# Shaping a nanobody against the core-binding domain of XerC

The target is the core-binding domain of the tyrosine recombinase XerC from *Halalkalibacterium halodurans*: IQNDQWVSAFLLYLKMEKNHSPHTIVNYELDLRHFRDFMEQQSIPSFAAVSYAFVRHYLTVLYEQEYARSTVSRKLSTLRSFYQFLV

The starting binder is a nanobody of 120 residues: QVQLVESGGGLVQAGGSLRLSCAASGSSVTNYVTGWYRQAPGKQRELVAAILFTGIIVYGDFVKGRFTISRGNAKNTVYLQMNSLSVEDTAVYYCAAIKPSPKQDHLSYWGQGTQVTVSS

Predicted complex (target, then binder):
Amino acid sequence: IQNDQWVSAFLLYLKMEKNHSPHTIVNYELDLRHFRDFMEQQSIPSFAAVSYAFVRHYLTVLYEQEYARSTVSRKLSTLRSFYQFLV
Amino acid sequence: QVQLVESGGGLVQAGGSLRLSCAASGSSVTNYVTGWYRQAPGKQRELVAAILFTGIIVYGDFVKGRFTISRGNAKNTVYLQMNSLSVEDTAVYYCAAIKPSPKQDHLSYWGQGTQVTVSS
């Protein structure tokens, strides 16, 4: 529930305060859902419990699964923006 | 796998209204970002409206408050109410369901499209 509230607040912030395009907001949510699915697979229940080392692990997994470099970069940018929003 | 079937398109006079429906089967619409895209001849497909996983709704800039997306979860159906239509809204409207993929950026499922034609 709290994870959903944090994502909702972030996406509303992007929509209302930063005036991001609707396409960009859709992509941010898809990226965050991908990461959240990975958290669930690794038994990490909250965005607040995510360490820097865990994010490195996620990116390593994406690299090993042969995601395009631009896709990995976009997913990292999404995570950086999200966590900066959360403070 | 989700299957999507659009309905409700047709010919309408400028200033008129149409309601599009997208019936989903094989999976719940709540498992996807669901929405409507449109494509006019010679143009690229563009986002009209989407309901995000969080329930947040986004609209394309050209909508300008004229369209409303909604979802009937019990009926597993996504709707687009289109008001104040103009000739520029003439296009094929596609229902889409999008989710993350473990091996690529994301998976997109599309309906066959329904034609909307606005006469002046």

The site is mostly helical. The nanobody's CDR2 loop lies against a nonpolar stretch formed by target Leu11, Leu12, Pro22, Ile25 and Val26, and hydrogen-bonds to target Lys15 and Glu29. Its CDR3 loop covers target Leu30 and reaches more polar ground around target His34, Tyr67 and Arg74. Residues are numbered sequentially along each chain, not by an antibody scheme.

Every structure and every change in binding described here is computed rather than measured.

## 1. Position 53 in CDR2

If we make p.Phe53Ile, do we lose affinity? No, we are predicted to gain a little. Binder Phe53 rests against target Glu29, Leu30 and Arg33, with its backbone hydrogen-bonded to Glu29. Isoleucine gives up Leu30 and keeps the rest. A lost contact does not explain a gain, but a smaller side chain may sit more easily than a ring beside these long, charged residues. This variant becomes the current lead, the design on which we build.

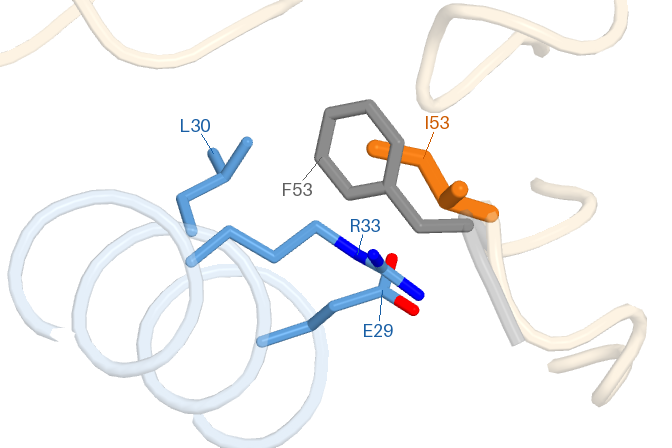
The p.Phe53Ile substitution, with the old side chain in gray, the new one in orange, and target Glu29, Leu30 and Arg33 in blue. Only one of the repeated predictions is pictured each time, with dashes for its possible hydrogen bonds; the text goes by what most predictions agree on, which may be fewer bonds.

## 2. Position 58 in CDR2

Were the binder to carry p.Val58Tyr, how would it fare against the current lead? Far worse, by prediction. Binder Val58 nestles against target Pro22 and Ile25, a good match for a small nonpolar side chain. With tyrosine, the complex cannot be modelled reliably, so we have no new contacts to inspect. Plausibly the ring is too large for the space. We keep valine.

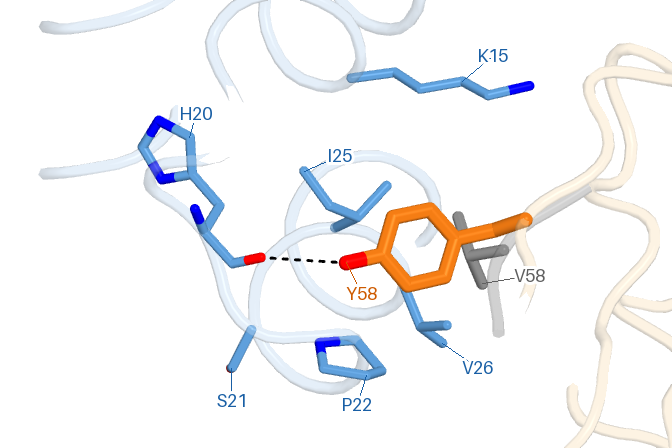
The p.Val58Tyr substitution beside target Lys15, His20, Ser21, Pro22, Ile25 and Val26.

## 3. Position 104 in CDR3

Does the p.Gln104Ile variant hold on to the target more tightly? Seemingly not; its modelled grip loosens. In the current lead, the backbone of binder Gln104 hydrogen-bonds to target Tyr67, whereas isoleucine only grazes that residue. A side chain can matter even when the backbone makes the bond: isoleucine branches close to the main chain and may bias the loop toward a different shape. Glutamine stays.

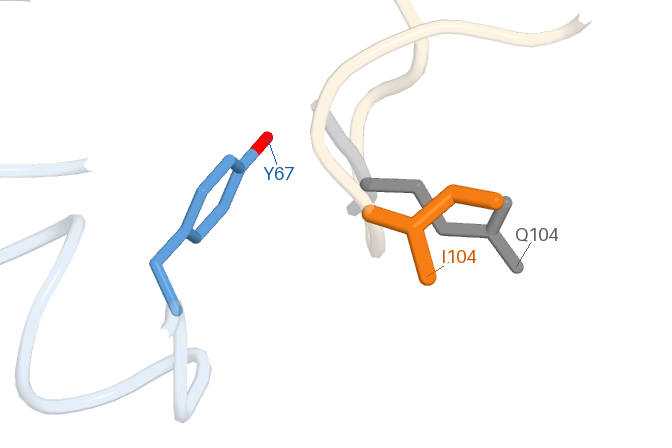
The p.Gln104Ile substitution beside target Tyr67.

## 4. Position 56 in CDR2

If we make p.Ile56Asp, do we lose affinity? Yes, predicted affinity falls. Binder Ile56 covers target Ser8, Leu11 and Leu12. Aspartate touches Ser8 and hydrogen-bonds to it, but abandons both leucines.

Its neighbors shift too. Binder Thr54 gains packing against target Val7 and Glu29 but loses a hydrogen bond to Glu29, binder Ile57 loses its backbone bond to target Lys15, and binder Val58 leaves target Pro22. A new hydrogen bond seems poor payment for placing a charge beside a greasy patch, and we retain isoleucine.

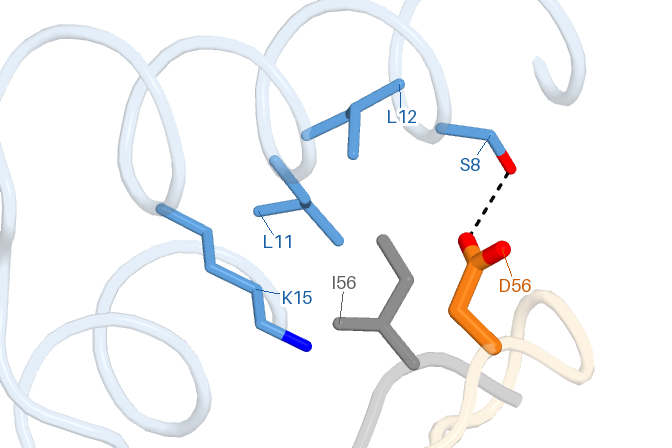
The p.Ile56Asp substitution with target Ser8, Leu11, Leu12 and Lys15.

## 5. Position 102 in CDR3

How would a binder carrying p.Pro102Ser compare with the current lead? It is expected to do worse. Proline and serine both make a backbone hydrogen bond to target Tyr67. Elsewhere, binder His106 gains a hydrogen bond to target Arg74, while binder Asp105 loses touch with target Thr71. These exchanges do not clearly account for the decline. Perhaps serine surrenders proline's stiffness and offers no nonpolar surface in return. The substitution is dropped.

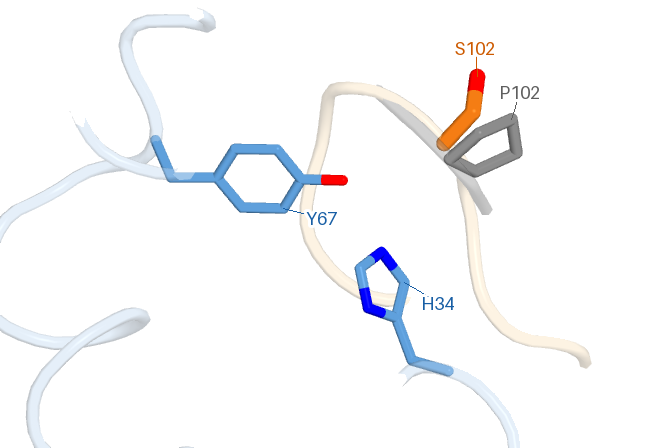
The p.Pro102Ser substitution near target His34 and Tyr67.

## 6. Position 106 in CDR3

Does the p.His106Arg variant grip the target more tightly? Seemingly yes; predicted binding improves. Binder His106 simply leans on target Leu30. Arginine preserves that contact, lies along target Asn27 and hydrogen-bonds to it, and forms a salt bridge with target Asp31.

Its long stem suits the leucine, while its charged tip suits the polar residues beside it. The new positive charge also comes near target Arg74, but the added interactions apparently outweigh that repulsion. Arg106 joins Ile53 in the current lead.

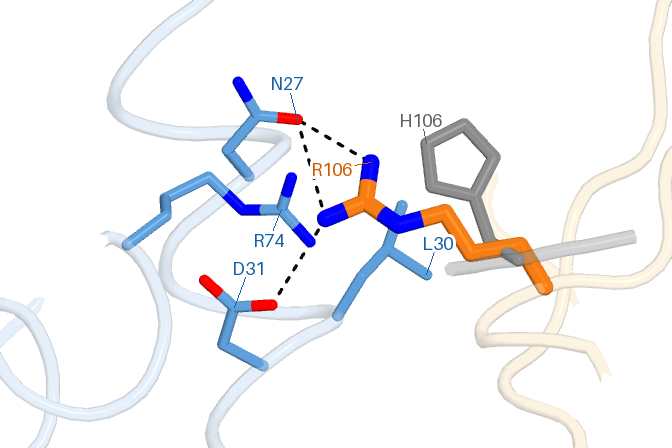
The p.His106Arg substitution among target Asn27, Leu30, Asp31 and Arg74.

## 7. Position 53 in CDR2

If we make p.Ile53Met, does affinity suffer? No, computed affinity is about the same. Like isoleucine, methionine lies against target Glu29 and Arg33 and keeps the backbone bond to Glu29. Binder Leu47, in the framework, picks up target His23 without evident benefit. Position 53 seems to accept a flexible chain as readily as a branched one, and the current lead stands.

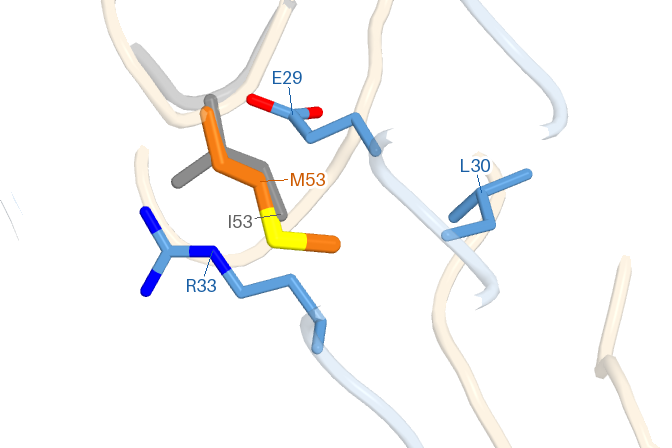
The p.Ile53Met substitution with target Glu29, Leu30 and Arg33.

## 8. Position 99 in CDR3

Were the binder to carry p.Lys99Trp, how would it fare? The prediction puts it far below the current lead. Lysine and tryptophan each only brush target Leu30, so we must look beyond the direct contact.

Binder Pro100 comes away from target His34, and binder Ser101 and Pro102 lose their backbone bonds to target Tyr67. New contacts from binder Val33 to target Val26 and binder Leu47 to target His23 do not compensate, nor does a backbone bond from binder Gln104 to target His34. The bulky ring probably reshapes CDR3, so we keep lysine.

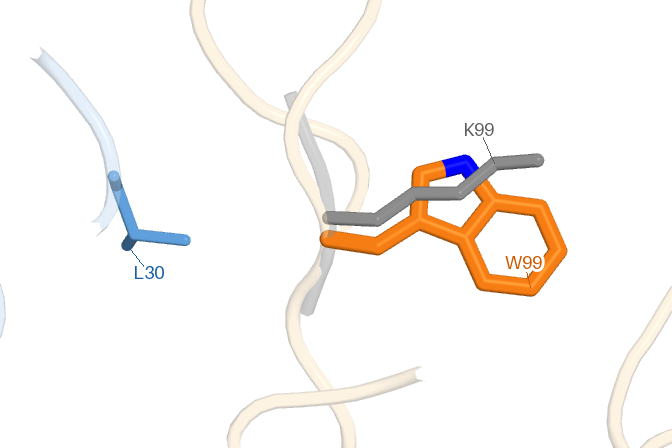
The p.Lys99Trp substitution near target Leu30.

## 9. Position 53 in CDR2

Does the p.Ile53Thr variant hold on more firmly? Seemingly not; its predicted grip stays similar. Threonine keeps the backbone bond to target Glu29 and the packing against target Arg33, and trades packing against Glu29 for hydrogen bonds to both residues. Next door, however, binder Thr54 loses its own hydrogen bonds to Glu29. The gains and losses may simply cancel. Isoleucine remains.

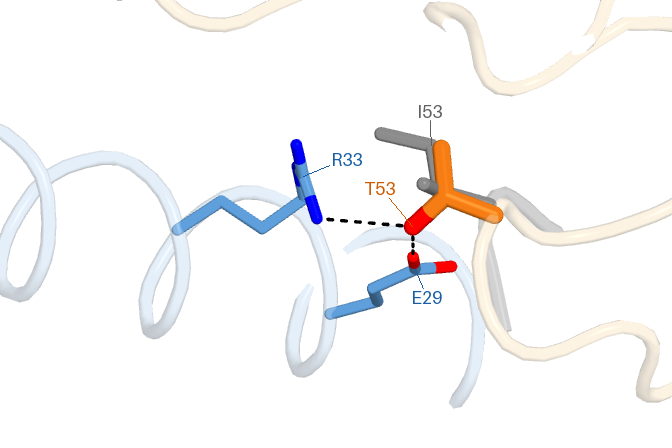
The p.Ile53Thr substitution beside target Glu29 and Arg33.

## 10. Position 102 in CDR3

If we make p.Pro102Val, do we lose affinity? No, modelled affinity is roughly kept. Valine preserves proline's backbone bond to target Tyr67 and reaches target Gln41, while binder Asp105 slips off target Thr71. So proline is not essential here, and a little nonpolar contact may repay the lost rigidity in a way serine could not. With no clear gain, the current lead is unchanged.

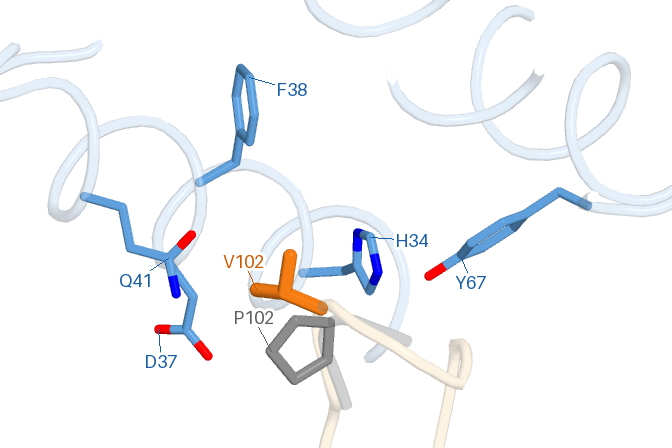
The p.Pro102Val substitution with target His34, Asp37, Phe38, Gln41 and Tyr67.

## 11. Position 102 in CDR3

How would the binder fare with p.Pro102Leu? Slightly better than the current lead, according to the prediction. Leucine keeps the backbone bond to target Tyr67 and, unlike proline, settles against target His34, Asp37, Phe38 and Gln41, which line one face of a helix. Binder Leu47 gains target His23, and binder Asp105 again loses target Thr71.

Taken together, serine, valine and leucine suggest that nonpolar reach helps at this position. We carry Leu102 forward with Ile53 and Arg106.

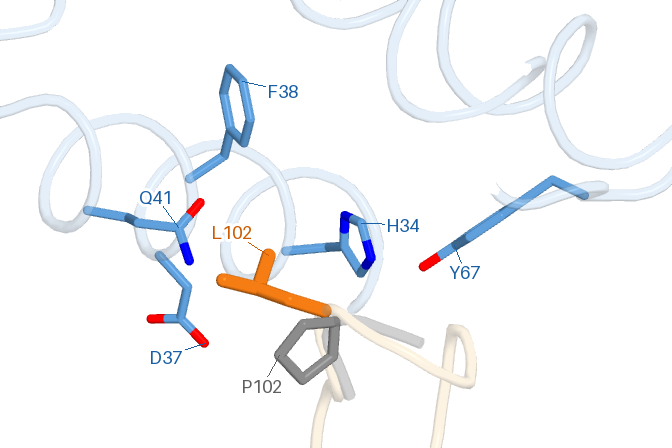
The p.Pro102Leu substitution with target His34, Asp37, Phe38, Gln41 and Tyr67.

## 12. Position 56 in CDR2

Does the p.Ile56Trp variant cling more tightly? Seemingly not; its computed hold weakens. Where isoleucine spans target Ser8, Leu11 and Leu12, tryptophan meets only Leu12. Binder Ile57 loses its backbone bond to target Lys15, binder Val58 loses target Ile25, and binder Leu47 loses target His23, although binder Asp105 regains target Thr71.

Both aspartate and tryptophan disturb the neighboring residues, which suggests that this patch selects for shape as well as nonpolar character. Isoleucine stays.

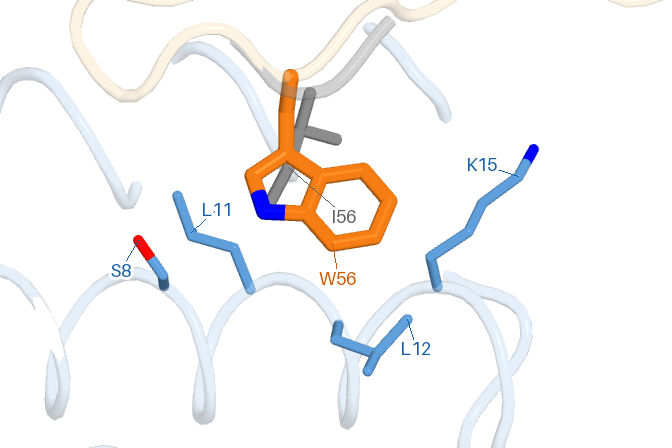
The p.Ile56Trp substitution beside target Ser8, Leu11, Leu12 and Lys15.

## 13. Position 53 in CDR2

If we make p.Ile53Met now that the binder carries Leu102, do we lose affinity? No, it is again predicted to be about the same. Methionine reproduces isoleucine's contacts with target Glu29 and Arg33. Farther off, target Arg74 loses both its salt bridge with binder Asp105 and its unfavorable closeness to binder Arg106, changes that may offset each other. We stay with isoleucine.

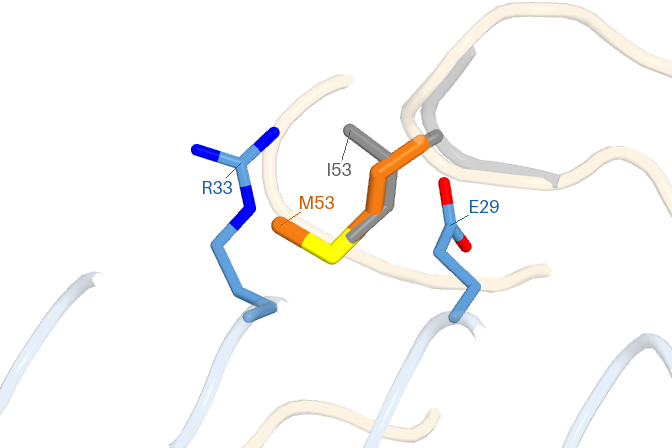
The p.Ile53Met substitution beside target Glu29 and Arg33.

## 14. Position 53 in CDR2

Were the binder to carry p.Ile53Trp, where would it stand? Below the current lead in predicted binding. Tryptophan retains isoleucine's contacts with target Glu29 and Arg33 and adds target Leu30, while binder Thr54 gains target Val7. The contacts alone do not explain the loss.

Notice, though, that phenylalanine also reaches Leu30 and also trails isoleucine, whereas methionine and threonine keep pace. We can infer that aromatic bulk fits less comfortably here. Tryptophan is set aside.

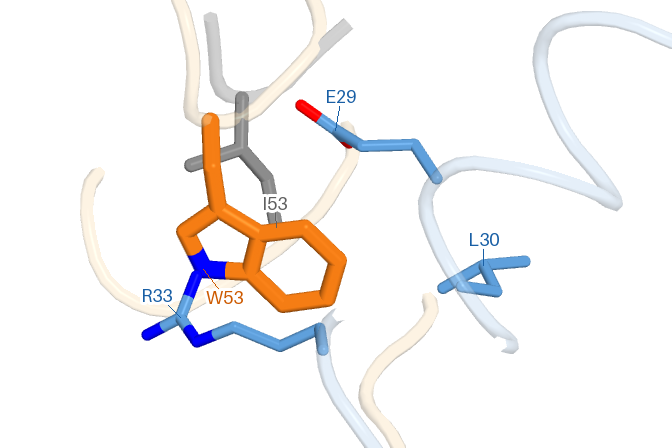
The p.Ile53Trp substitution with target Glu29, Leu30 and Arg33.

## 15. Position 105 in CDR3

Does the p.Asp105Leu variant hold the target more tightly? Seemingly not; the modelled grip slackens. In the current lead, binder Asp105 sits near the like charge of target Asp31 but forms salt bridges with target Arg74 and Lys75. It also touches target Tyr67 and bonds to it through the backbone.

Leucine keeps the Tyr67 contacts and rests against target Thr71 and Lys75, but removes the salt bridges along with the repulsion. Binder Ser101 and Leu102 lose their backbone bonds to Tyr67, with Leu102 bonding to target Gln65 instead, and binder Arg106 loses packing against target Asn27. The negative charge seems worth its cost, so aspartate remains.

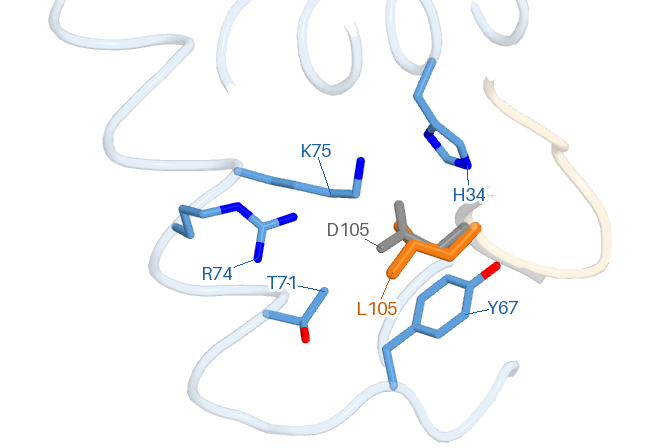
The p.Asp105Leu substitution among target His34, Tyr67, Thr71, Arg74 and Lys75.

## 16. Position 101 in CDR3

If we make p.Ser101His, do we give up affinity? No, predicted affinity holds about level. Binder Ser101 bonds through its backbone to target His34 and Tyr67, and histidine keeps only the bond to His34. Binder Asp105 also loses its backbone bond to Tyr67, binder Arg106 loses packing against target Asn27, and binder Thr54 gains target Val7. Why the losses cost so little is unclear from the contacts. Serine is retained.

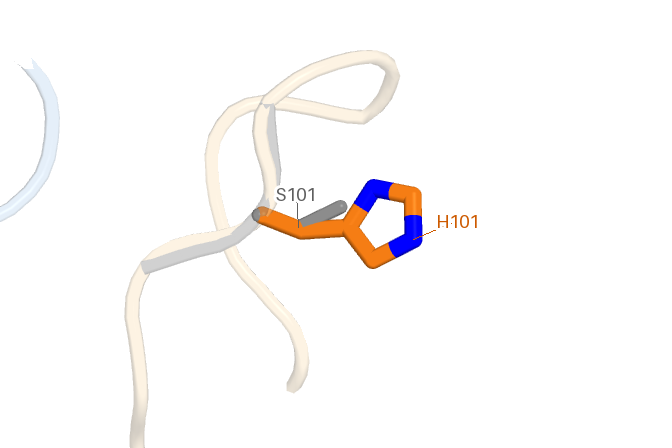
The p.Ser101His substitution, with no target residue near enough to be drawn.

## What this target wants from a binder

The best design carries p.Phe53Ile + p.Pro102Leu + p.His106Arg. It is predicted to bind far better than the starting nanobody, and its interface is modelled with confidence.

Its sequence is: QVQLVESGGGLVQAGGSLRLSCAASGSSVTNYVTGWYRQAPGKQRELVAAILITGIIVYGDFVKGRFTISRGNAKNTVYLQMNSLSVEDTAVYYCAAIKPSLKQDRLSYWGQGTQVTVSS

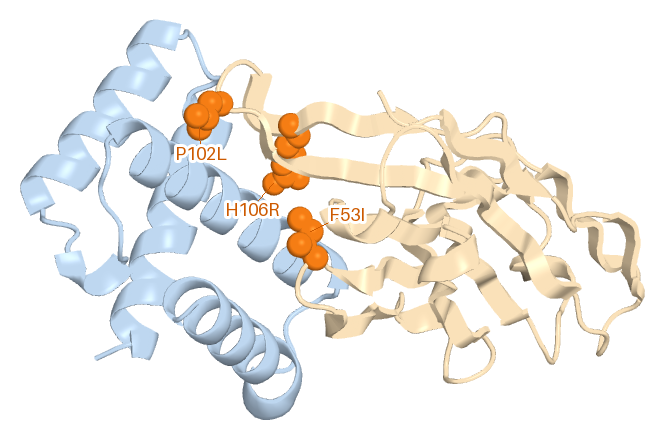
The whole final complex, with the target in pale blue, the binder in pale orange, and the side chains changed by p.Phe53Ile + p.Pro102Leu + p.His106Arg as orange spheres.

In CDR2, the predictions favor compact nonpolar side chains: binder Ile56 against target Leu11 and Leu12, and binder Val58 against target Pro22 and Ile25. Binder position 53, beside target Glu29 and Arg33, does about equally well with isoleucine, methionine or threonine.

In CDR3, they favor complementary charges, with binder Arg106 facing target Asp31 and binder Asp105 facing target Arg74 and Lys75. The arginine gives the clearest single predicted gain. Leucine at binder position 102 adds a slight one, apparently by reaching the helix around target Phe38, while the loop's backbone bonds to target His34 and Tyr67.

The predictions argue against aromatic rings at binder positions 53, 56, 58 and 99, most strongly tyrosine at 58 and tryptophan at 99. They also disfavor aspartate at 56, serine at 102, isoleucine at 104 and leucine at 105. Added contacts appear to help only when the side chain fits its space and leaves the surrounding loop in place.